# Designing a minibinder against a UPF0113 domain-containing protein

The target was a UPF0113 domain-containing protein from the DPANN group.

Target sequence: MDINSFVKQFDVGLDQSKIVKSGKNYFYASQELQDVRSKIKRDVFSLGIYLGCDSGKHFEPSPALIDIISKLAGAEKFRIFVNEKAETLFLYGRNILEESISRNPNNIKEGLVLIQNDKDENLGYGLFQTQGDDVVIKNLLDKGEYLRKESKKKR

Starting binder sequence: MTFEELKKLIEEAGGDRIFYLEGQPPFRIDEKGRIEFVDGAEPYIIFDDGEKIYIVSPSEIIRFEYDGKELRLLVQ

The two are predicted to dock like this:
């Protein structure tokens, strides 16, 4: 699926005039930035905001794209809020268990969801799955490398 | 963070710096490279390591980390 099909899953759309594909990579850039790039005769490897890449089989979103989607989506739409323990575990790559959901404003039972902490800060996105009595949100992308402050190498 | 704040952070880090942008391998800016700060209605930064050019919007940078050797710009 392409980037537009991906964002449509959250009932949002991107400004098509700002989408720039370079190889497999998608960027979000104003016309001003695109004009700046057009004057540069060397290869330009990044332009504006990185949105993700086309891996050939599917589109792989960036954390920045998920943030853009969360801002564009309707209030509380697609949102699942998690407690502090689950926020930590999610940022370490773990799935979210039903007991870790602090709020589910739209009573979502399946499908793609935006994972938010109690302050409504986006942590990434997941897939809400129900298999019999088992309910889990699969971790599809988390901001762990960018939000964790843990680094034993600094101390 | 604002364009001015980011500019000051990058300039104060000084010297030989390694930058991390989402979707790109790390790249190094030393004395042969350039960082150009362009102010205006839509400010932006050009990183030029001598081989590759990166044009970055400062409004997307949510965090700056510097450990004396590596400068990490974290985007939303």
């Amino acid at each position: 699926m392409d980037i537009n099909s991906f964002v449509k899953q959250f009932d949002v759309g991107l400004d098509q005039s700002k989408i720039v594909k370079s190889g497999k990579n998608y960027f979000y850039a104003s016309q001003e930035l695109q004009d700046v790039r057009s004057k540069i005769k060397r290869d330009v490897f990044s332009l504006g905001i990185y949105l993700g890449c086309d891996s050939g089989k599917h589109f792989e979103p960036s954390p920045a794209l998920i943030d853009i989607i969360s801002k564009l989506a309707g209030a509380e739409k697609f949102r699942i809020f998690v407690n502090e323990k689950a926020e930590t575990l999610f940022l370490y790559g773990r799935n979210i268990l039903e007991e870790s959901i602090s709020r589910n404003p739209n009573n979502i039972k399946e499908g793609l969801v935006l994972i938010q902490n109690d302050k409504d800060e986006n942590l990434g996105y997941g897939l809400f799955q129900t298999q019999g009595d088992d309910v889990v949100i699969k971790n599809l992308l988390d901001k762990g490398e960018y939000l964790r402050k843990e680094s034993k190498k600094k101390r | 963070m604002t364009f001015e704040e980011l500019k000051k952070l990058i300039e104060e880090a000084g010297g030989d710096r390694i930058f991390y942008l989402e979707g790109q391998p790390p790249f190094r800016i030393d004395e042969k490279g350039r960082i150009e700060f362009v102010d205006g209605a839509e400010p932006y930064i050009i990183f030029d390591d001598g081989e590759k050019i990166y044009i970055v919007s400062p409004s997307e940078i949510i965090r700056f980390e510097y450990d004396g050797k590596e400068l990490r710009l974290l985007v939303q």

Computation, not experiment, underlies every structure and every effect on binding described here.

## Round 1: E22→R/E60→Q

Both changes fell in binder loops, where E22 rested on the target's Y146 and E60 on its I49. Modeling suggested that, upon E22→R/E60→Q, the binder gained affinity, and this variant became the parent sequence.

The binder shifted: R22 reached target P63 as well as Y146, and Q60 kept I49 while packing on target G48 and hydrogen-bonding to its backbone. The binder's Q76 also met target A64. Shedding negative charge may have helped, but neither change could be credited alone.

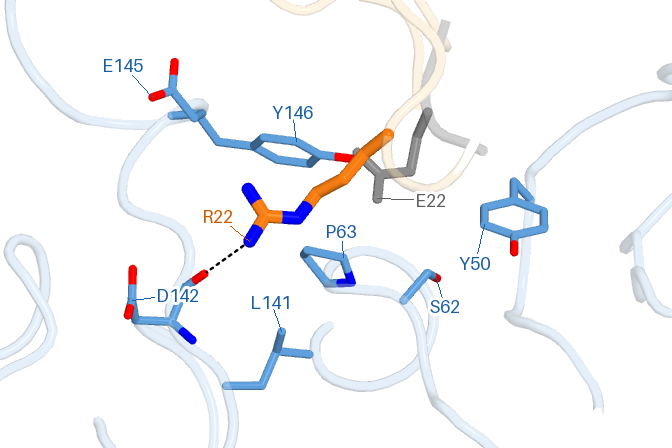
E22→R near target P63, E145 and Y146, with the old side chain gray, the new one orange and target residues blue. Here and below, any dashes link polar atoms that lie close in one sampled model; the text follows the consensus of the predictions, so the two can differ.

## Round 2: L21→F/D48→N

In the binder's first strand, L21 grazed target F45, S46 and Y50, while D48, in the fourth, formed a salt bridge with target R42. Versus the parent sequence, the L21→F/D48→N variant was predicted to be a far weaker binder, and it was dropped.

F21 packed on target S46, and N48 held R42 by a hydrogen bond only. Losing the charge pair was a plausible cause, although the bulkier phenylalanine may also have fitted poorly.

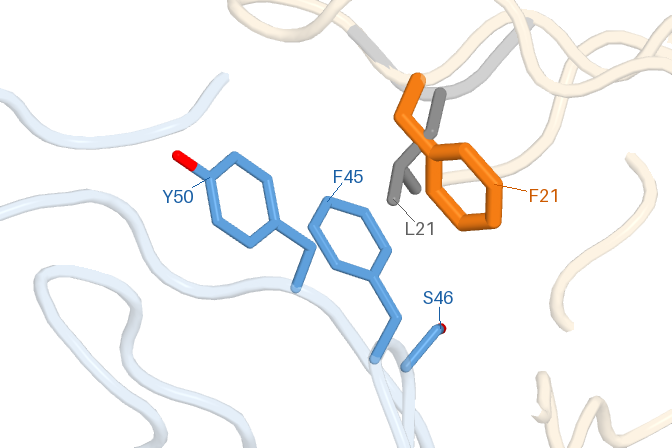
L21→F beside target F45, S46 and Y50.

## Round 3: L71→I

The binder's L71, in the seventh strand, had no lasting contact with the target. With L71→I, predicted target engagement was reduced, so the parent sequence stayed.

I71 likewise stood clear of the target, and the backbone of binder V75 gained a hydrogen bond to target Y146. These contacts did not explain the loss.

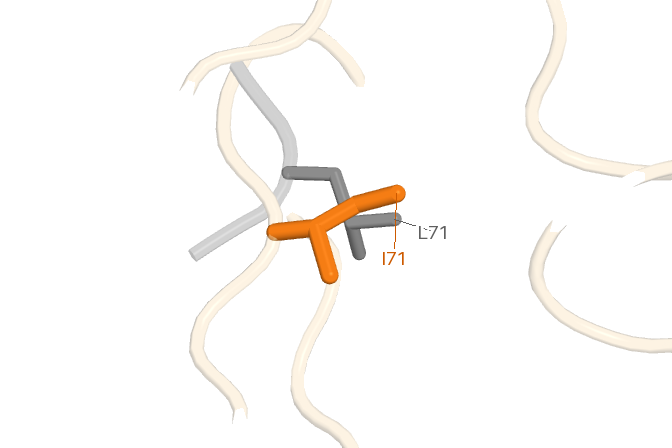
L71→I, with no target residue near enough to draw.

## Round 4: Y54→W

Y54, in the binder's fifth strand, lay against target F45 and S46. In the Y54→W variant, the modeled hold on the target was about the same, and the change was not kept.

Tryptophan covered the same two residues. Binder Y20 and R63 gained hydrogen bonds to target E145, while binder I53 lost target I40. Either aromatic ring apparently served this patch.

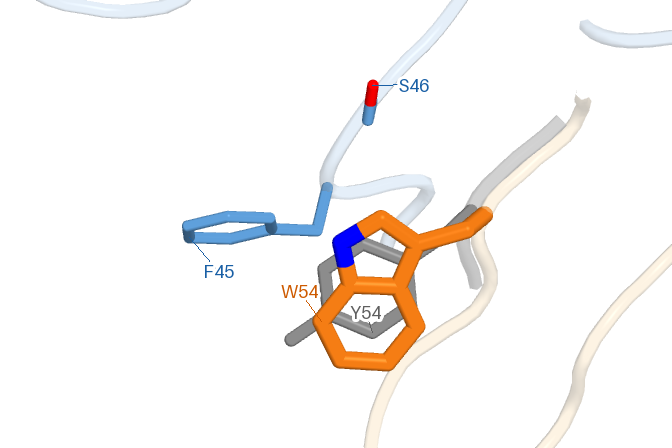
Y54→W against target F45 and S46.

## Round 5: D48→A/K52→R

The binder's D48 paired with target R42, and its loop residue K52 leaned on target F45. Once D48→A/K52→R was introduced, the predicted interaction weakened sharply, and the variant was discarded.

No reliable binding arrangement emerged, so new contacts could not be read. As in round 2, removing the aspartate's charge coincided with a large loss. This suggested that the salt bridge mattered, though a second change accompanied it both times.

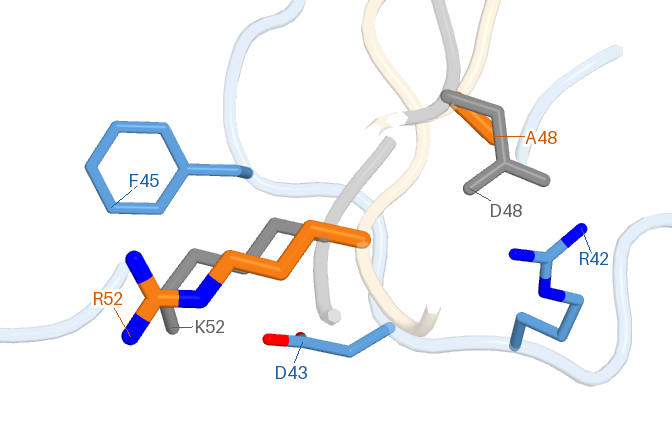
D48→A/K52→R near target R42, D43 and F45.

## Round 6: L73→R

L73, in the binder's seventh strand, made no consistent contact with the target. In the computational screen, L73→R was predicted to strengthen binding, and it entered the parent sequence.

R73 only brushed target L147, but the binder settled differently. Its R22 gained a salt bridge with target D67, while also nearing the like-charged K143, and its I55 packed on target R37. Binder Q24 left target F45, binder E42 stopped packing on target E32, and Q60 lost its hydrogen bond to target G48. The benefit probably came indirectly, through this repositioning.

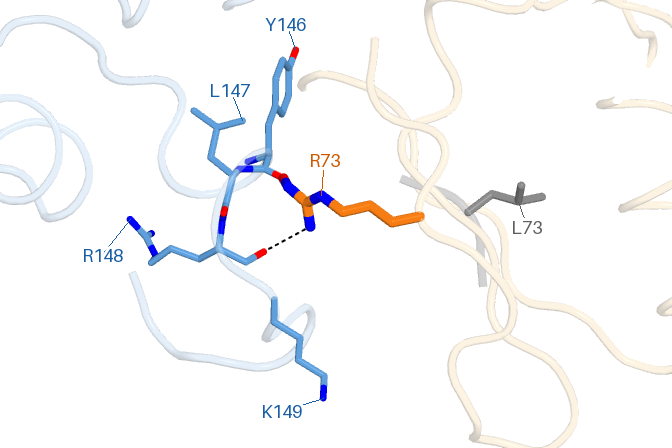
L73→R near target Y146, L147, R148 and K149, with the old binder laid onto the new pose.

## Round 7: Q60→L

The binder's loop residue Q60 now packed on target I49. Modeling suggested that, upon Q60→L, the binder lost much of its affinity, and glutamine was retained.

Leucine still touched I49, but the binder moved. Its Q24 gained a hydrogen bond to the target's Y50 backbone, while two backbone links disappeared: binder I55 to target L47, and binder S57 to target G48. A branched, nonpolar side chain here seemed to disturb the neighboring backbone pairing.

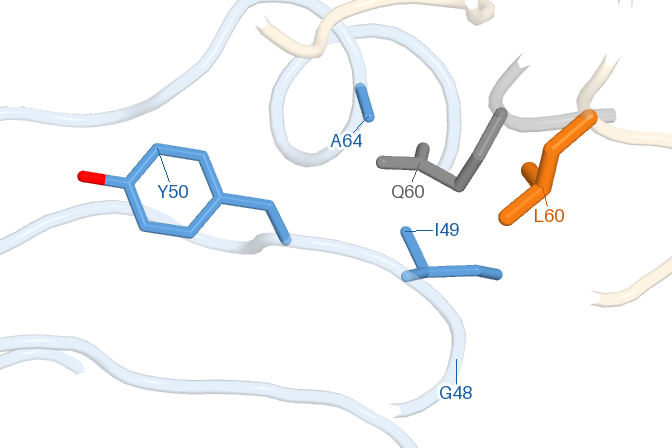
Q60→L near target G48, I49, Y50 and A64.

## Round 8: V56→A

V56, in the binder's fifth strand, made only glancing contact with target S46 and G48. Versus the parent sequence, the V56→A variant was probably a much weaker binder, and it was set aside.

The model could not place it on the target with confidence. Valine favors strand structure more than alanine does, so it may have braced the strand that paired with the target.

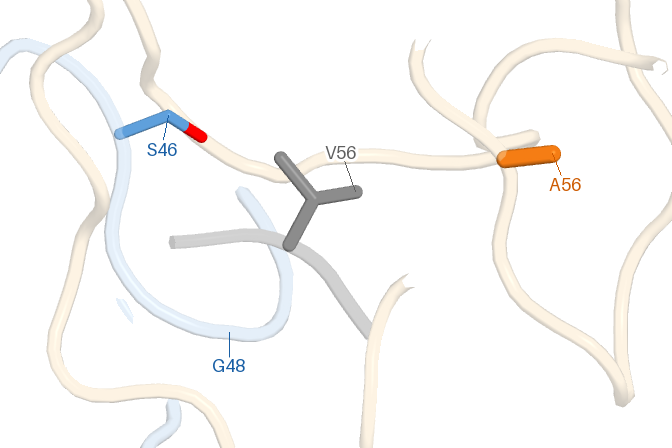
V56→A near target S46 and G48, with the variant laid onto the earlier design's pose.

## Round 9: Q24→W

In a binder loop, Q24 hydrogen-bonded to target S46 and packed on Y50. With Q24→W, computed target engagement was comparable to that of the parent sequence, which stayed in place.

Tryptophan spread across target N25, F27, F45, S46 and Y50 but gave up the hydrogen bond. Binder I55 gained target L33, and binder Y54 lost target S46. The broader packing may simply have offset what was lost.

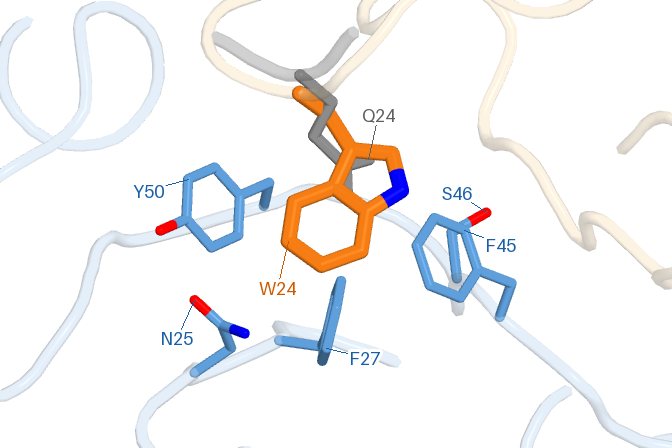
Q24→W among target N25, F27, F45, S46 and Y50.

## Round 10: L71→I

Binder L71, still without a steady target contact, was changed again, this time with R73 present. In the L71→I variant, the binder's predicted hold was stronger, and the change was carried forward.

I71 itself remained away from the target, while binder R22 gained packing on target P63. The same change had been unfavorable in round 3, so its effect seemed to depend on the surrounding sequence or pose, in a way the contacts left unclear.

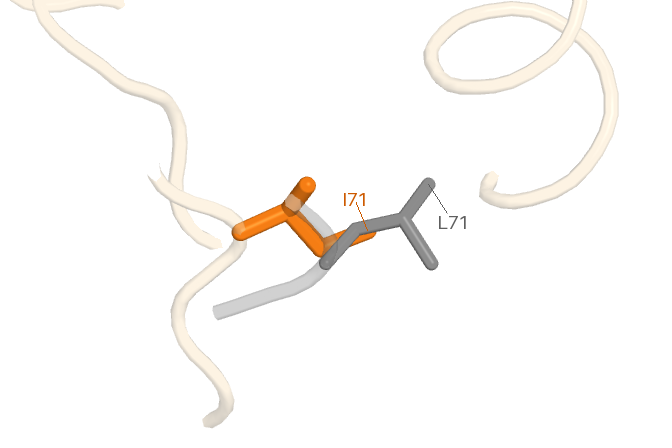
L71→I, with no target residue within drawing range.

## Round 11: G23→Y/Q24→F

The binder's loop residue G23 skimmed target Y50 and P63, and its neighbor Q24 engaged target S46 and Y50. Once G23→Y/Q24→F was introduced, the modeled interaction became far weaker, and both changes were dropped.

Y23 packed on target P63, A64, K143 and Y146 and hydrogen-bonded to K143, while F24 covered target F45, S46 and Y50. The binder shifted, and its R22 left target P63, A64 and D67 to pair with E150. Since position 24 had tolerated tryptophan, crowding at position 23 was the likelier cause, though it was not tested alone.

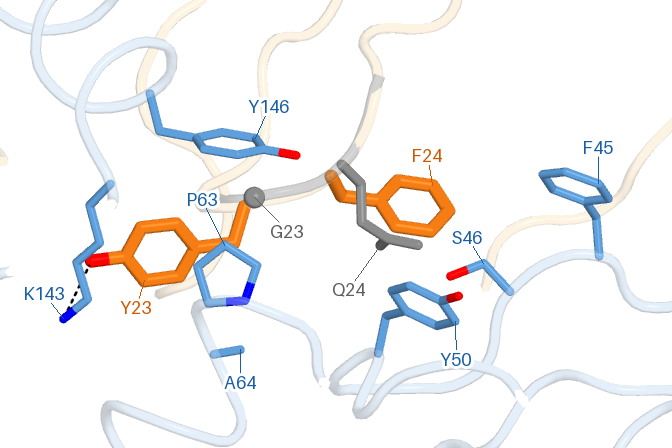
G23→Y/Q24→F near target F45, Y50, P63, K143 and Y146, with the old binder laid onto the new pose.

## Round 12: R22→K

Binder R22 packed on target P63, A64 and Y146, hydrogen-bonded to Y146 and formed a salt bridge with D67, close to the positive K143. In the screen, R22→K was predicted to leave binding essentially unchanged, and arginine stayed.

Lysine kept only the packing on Y146, and binder R72 stopped packing on target K149. Arginine's polar contacts evidently added little overall, perhaps because repulsion from K143 offset them.

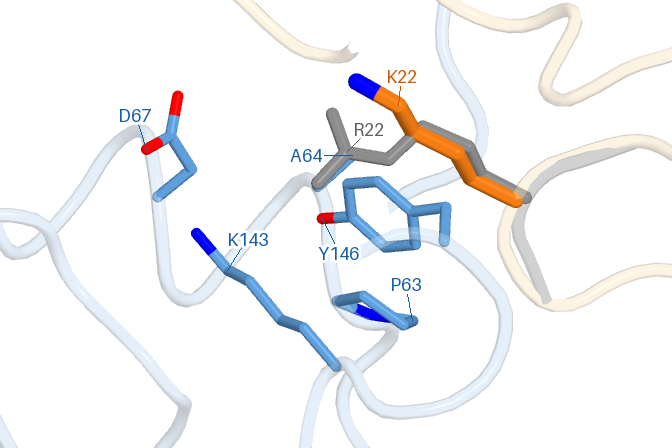
R22→K near target P63, A64, D67, K143 and Y146.

## Round 13: E70→V

E70, in the binder's seventh strand, lightly touched target E150 and S151. Modeling suggested that, upon E70→V, the binder retained its affinity, and the parent sequence was left alone.

Valine made no lasting target contact, and binder R72 again lost its packing on target K149. This peripheral position seemed to contribute little.

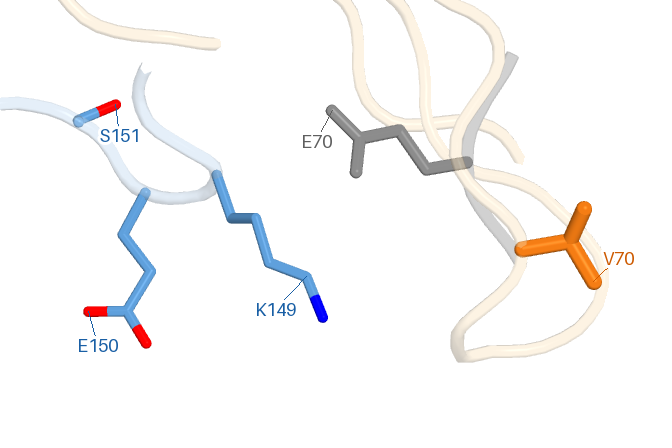
E70→V near target K149, E150 and S151.

## Round 14: Q60→E/E70→S

Binder Q60 packed on target I49 and by now hydrogen-bonded to the backbone of target Y50, while binder E70 skirted target E150 and S151. Versus the parent sequence, Q60→E/E70→S probably gave an equally good binder, and it was not adopted.

E60 preserved both of glutamine's contacts, S70 made no steady ones, and binder R22 moved away from target P63 and K143. Position 60 appeared to depend on shape and polarity more than on neutrality. This hinted that the predicted gain in round 1 owed more to position 22.

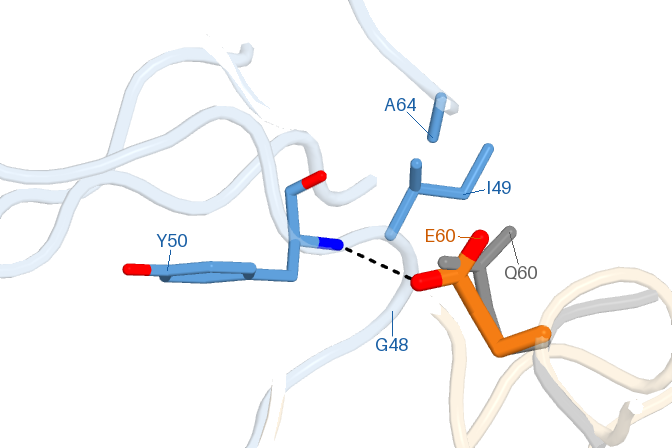
Q60→E near target G48, I49, Y50 and A64.

## Round 15: Y20→F/Q60→R

Y20, in the binder's first strand, had no stable target contact, whereas binder Q60 engaged target I49 and the Y50 backbone. With Y20→F/Q60→R, predicted engagement fell steeply, and the variant was rejected.

F20 stayed off the target. R60 packed on target I49 and Y50 but hydrogen-bonded to S46 instead, and binder R22 lost target A64 and its salt bridge with D67. Arginine may have been too long for this site, though the missing tyrosine hydroxyl could also have mattered.

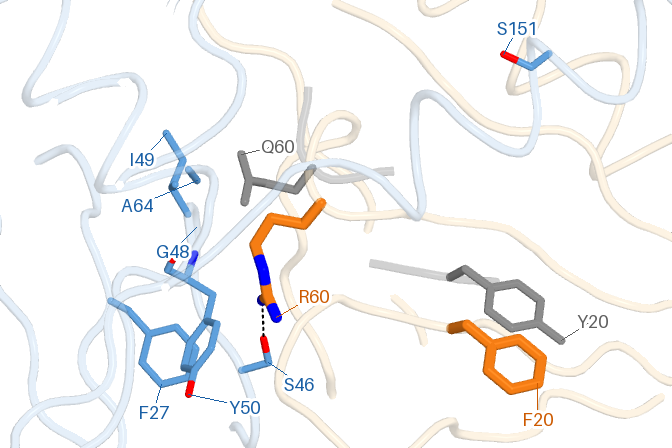
Y20→F/Q60→R near target F27, S46, I49 and Y50.

## Round 16: V56→A

The binder's V56, still just touching target S46 and G48, was changed again, now with I71 present. In the V56→A variant, the computed hold on the target was much weaker, so valine remained.

This time the complex could be modeled. Alanine grazed only G48, binder S57 lost its packing on that residue, and binder R22 left target P63. Two large losses supported the inference that V56 had a structural role.

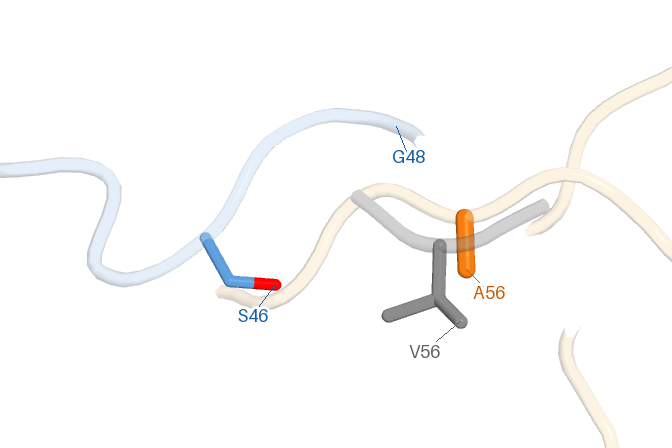
V56→A beside target S46 and G48.

## Round 17: R22→L

Binder R22 lay across target P63, A64 and Y146, with a hydrogen bond to Y146 and a salt bridge to D67. Once R22→L was introduced, the predicted interaction persisted almost unaltered, and the change was not taken up.

Leucine kept all three packing contacts without the polar ones, while binder V75 lost target Y146. Because arginine, lysine and leucine fared alike, positive charge seemed unnecessary. Avoiding a negative charge near target D67 may have been what counted.

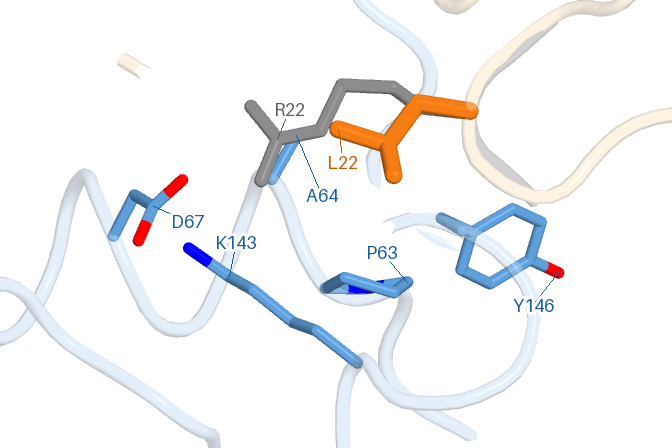
R22→L near target P63, A64, D67, K143 and Y146.

## Round 18: K52→V/I62→M

The binder's loop residue K52 rested on target F45, and I62, in its sixth strand, on target Y146. In the screen, K52→V/I62→M was predicted to leave binding about the same, and the parent sequence stood.

V52 packed on target D43 and F45, M62 traded target Y146 for E145, and binder I55 gained target I40. Both positions appeared tolerant, although opposing effects could have canceled.

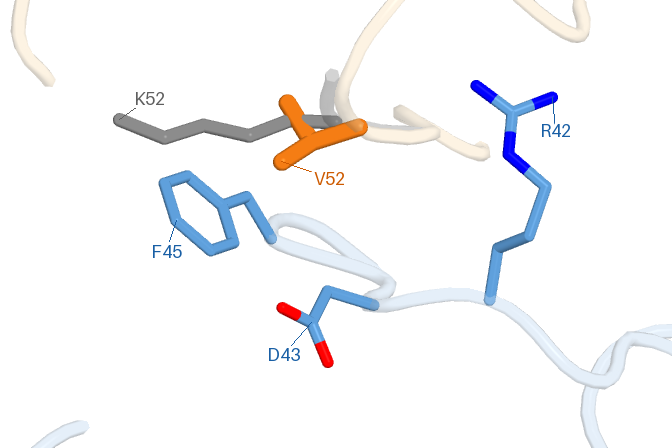
K52→V near target R42, D43 and F45.

## The final design

The best design came from round 10 and carried E22→R/E60→Q/L71→I/L73→R. It was predicted to bind far better than the starting binder, with a confidently modeled interface.

Final binder sequence: MTFEELKKLIEEAGGDRIFYLRGQPPFRIDEKGRIEFVDGAEPYIIFDDGEKIYIVSPSQIIRFEYDGKEIRRLVQ

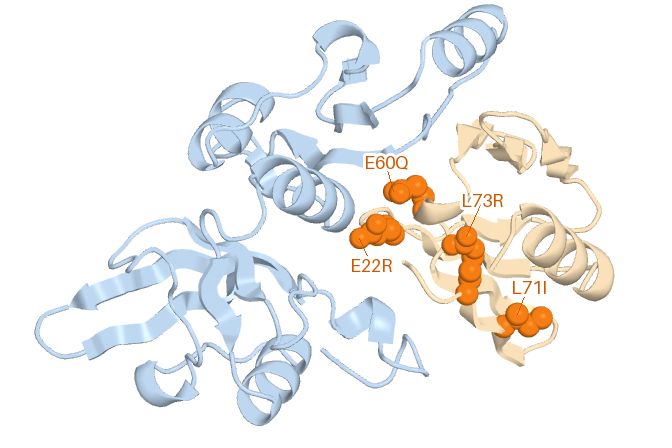
The final complex, with the target pale blue, the binder pale orange and side chains that differ from the start as orange spheres.

## What the predictions favored for this target

The predictions favored a binder strand paired with the target's D43–G48 loop, through the backbones of binder I53, I55 and S57. Hydrophobic I53 and I55 covered target R37, I40, R42, V44 and L47, while tyrosine or tryptophan at binder position 54 suited target F45 and S46. Valine at 56 was strongly preferred to alanine, despite its slight contact.

Around this core, the models favored aspartate at binder position 48, opposite target R42, and glutamine or glutamate at 60, beside target I49 and Y50. Position 22 accepted arginine, lysine or leucine against target Y146. Arginine at 73 seemed to help indirectly, and isoleucine at 71 helped only in the background containing it. Positions 24, 52, 62 and 70 allowed some variation.

The predictions argued against shrinking V56 or placing leucine at 60. With less certainty, because these changes came in pairs, they also disfavored neutralizing D48, placing arginine at 60 and replacing G23 with a bulky ring. Extra contacts were no guarantee of better predicted binding, and preserving the backbone pairing appeared to matter more.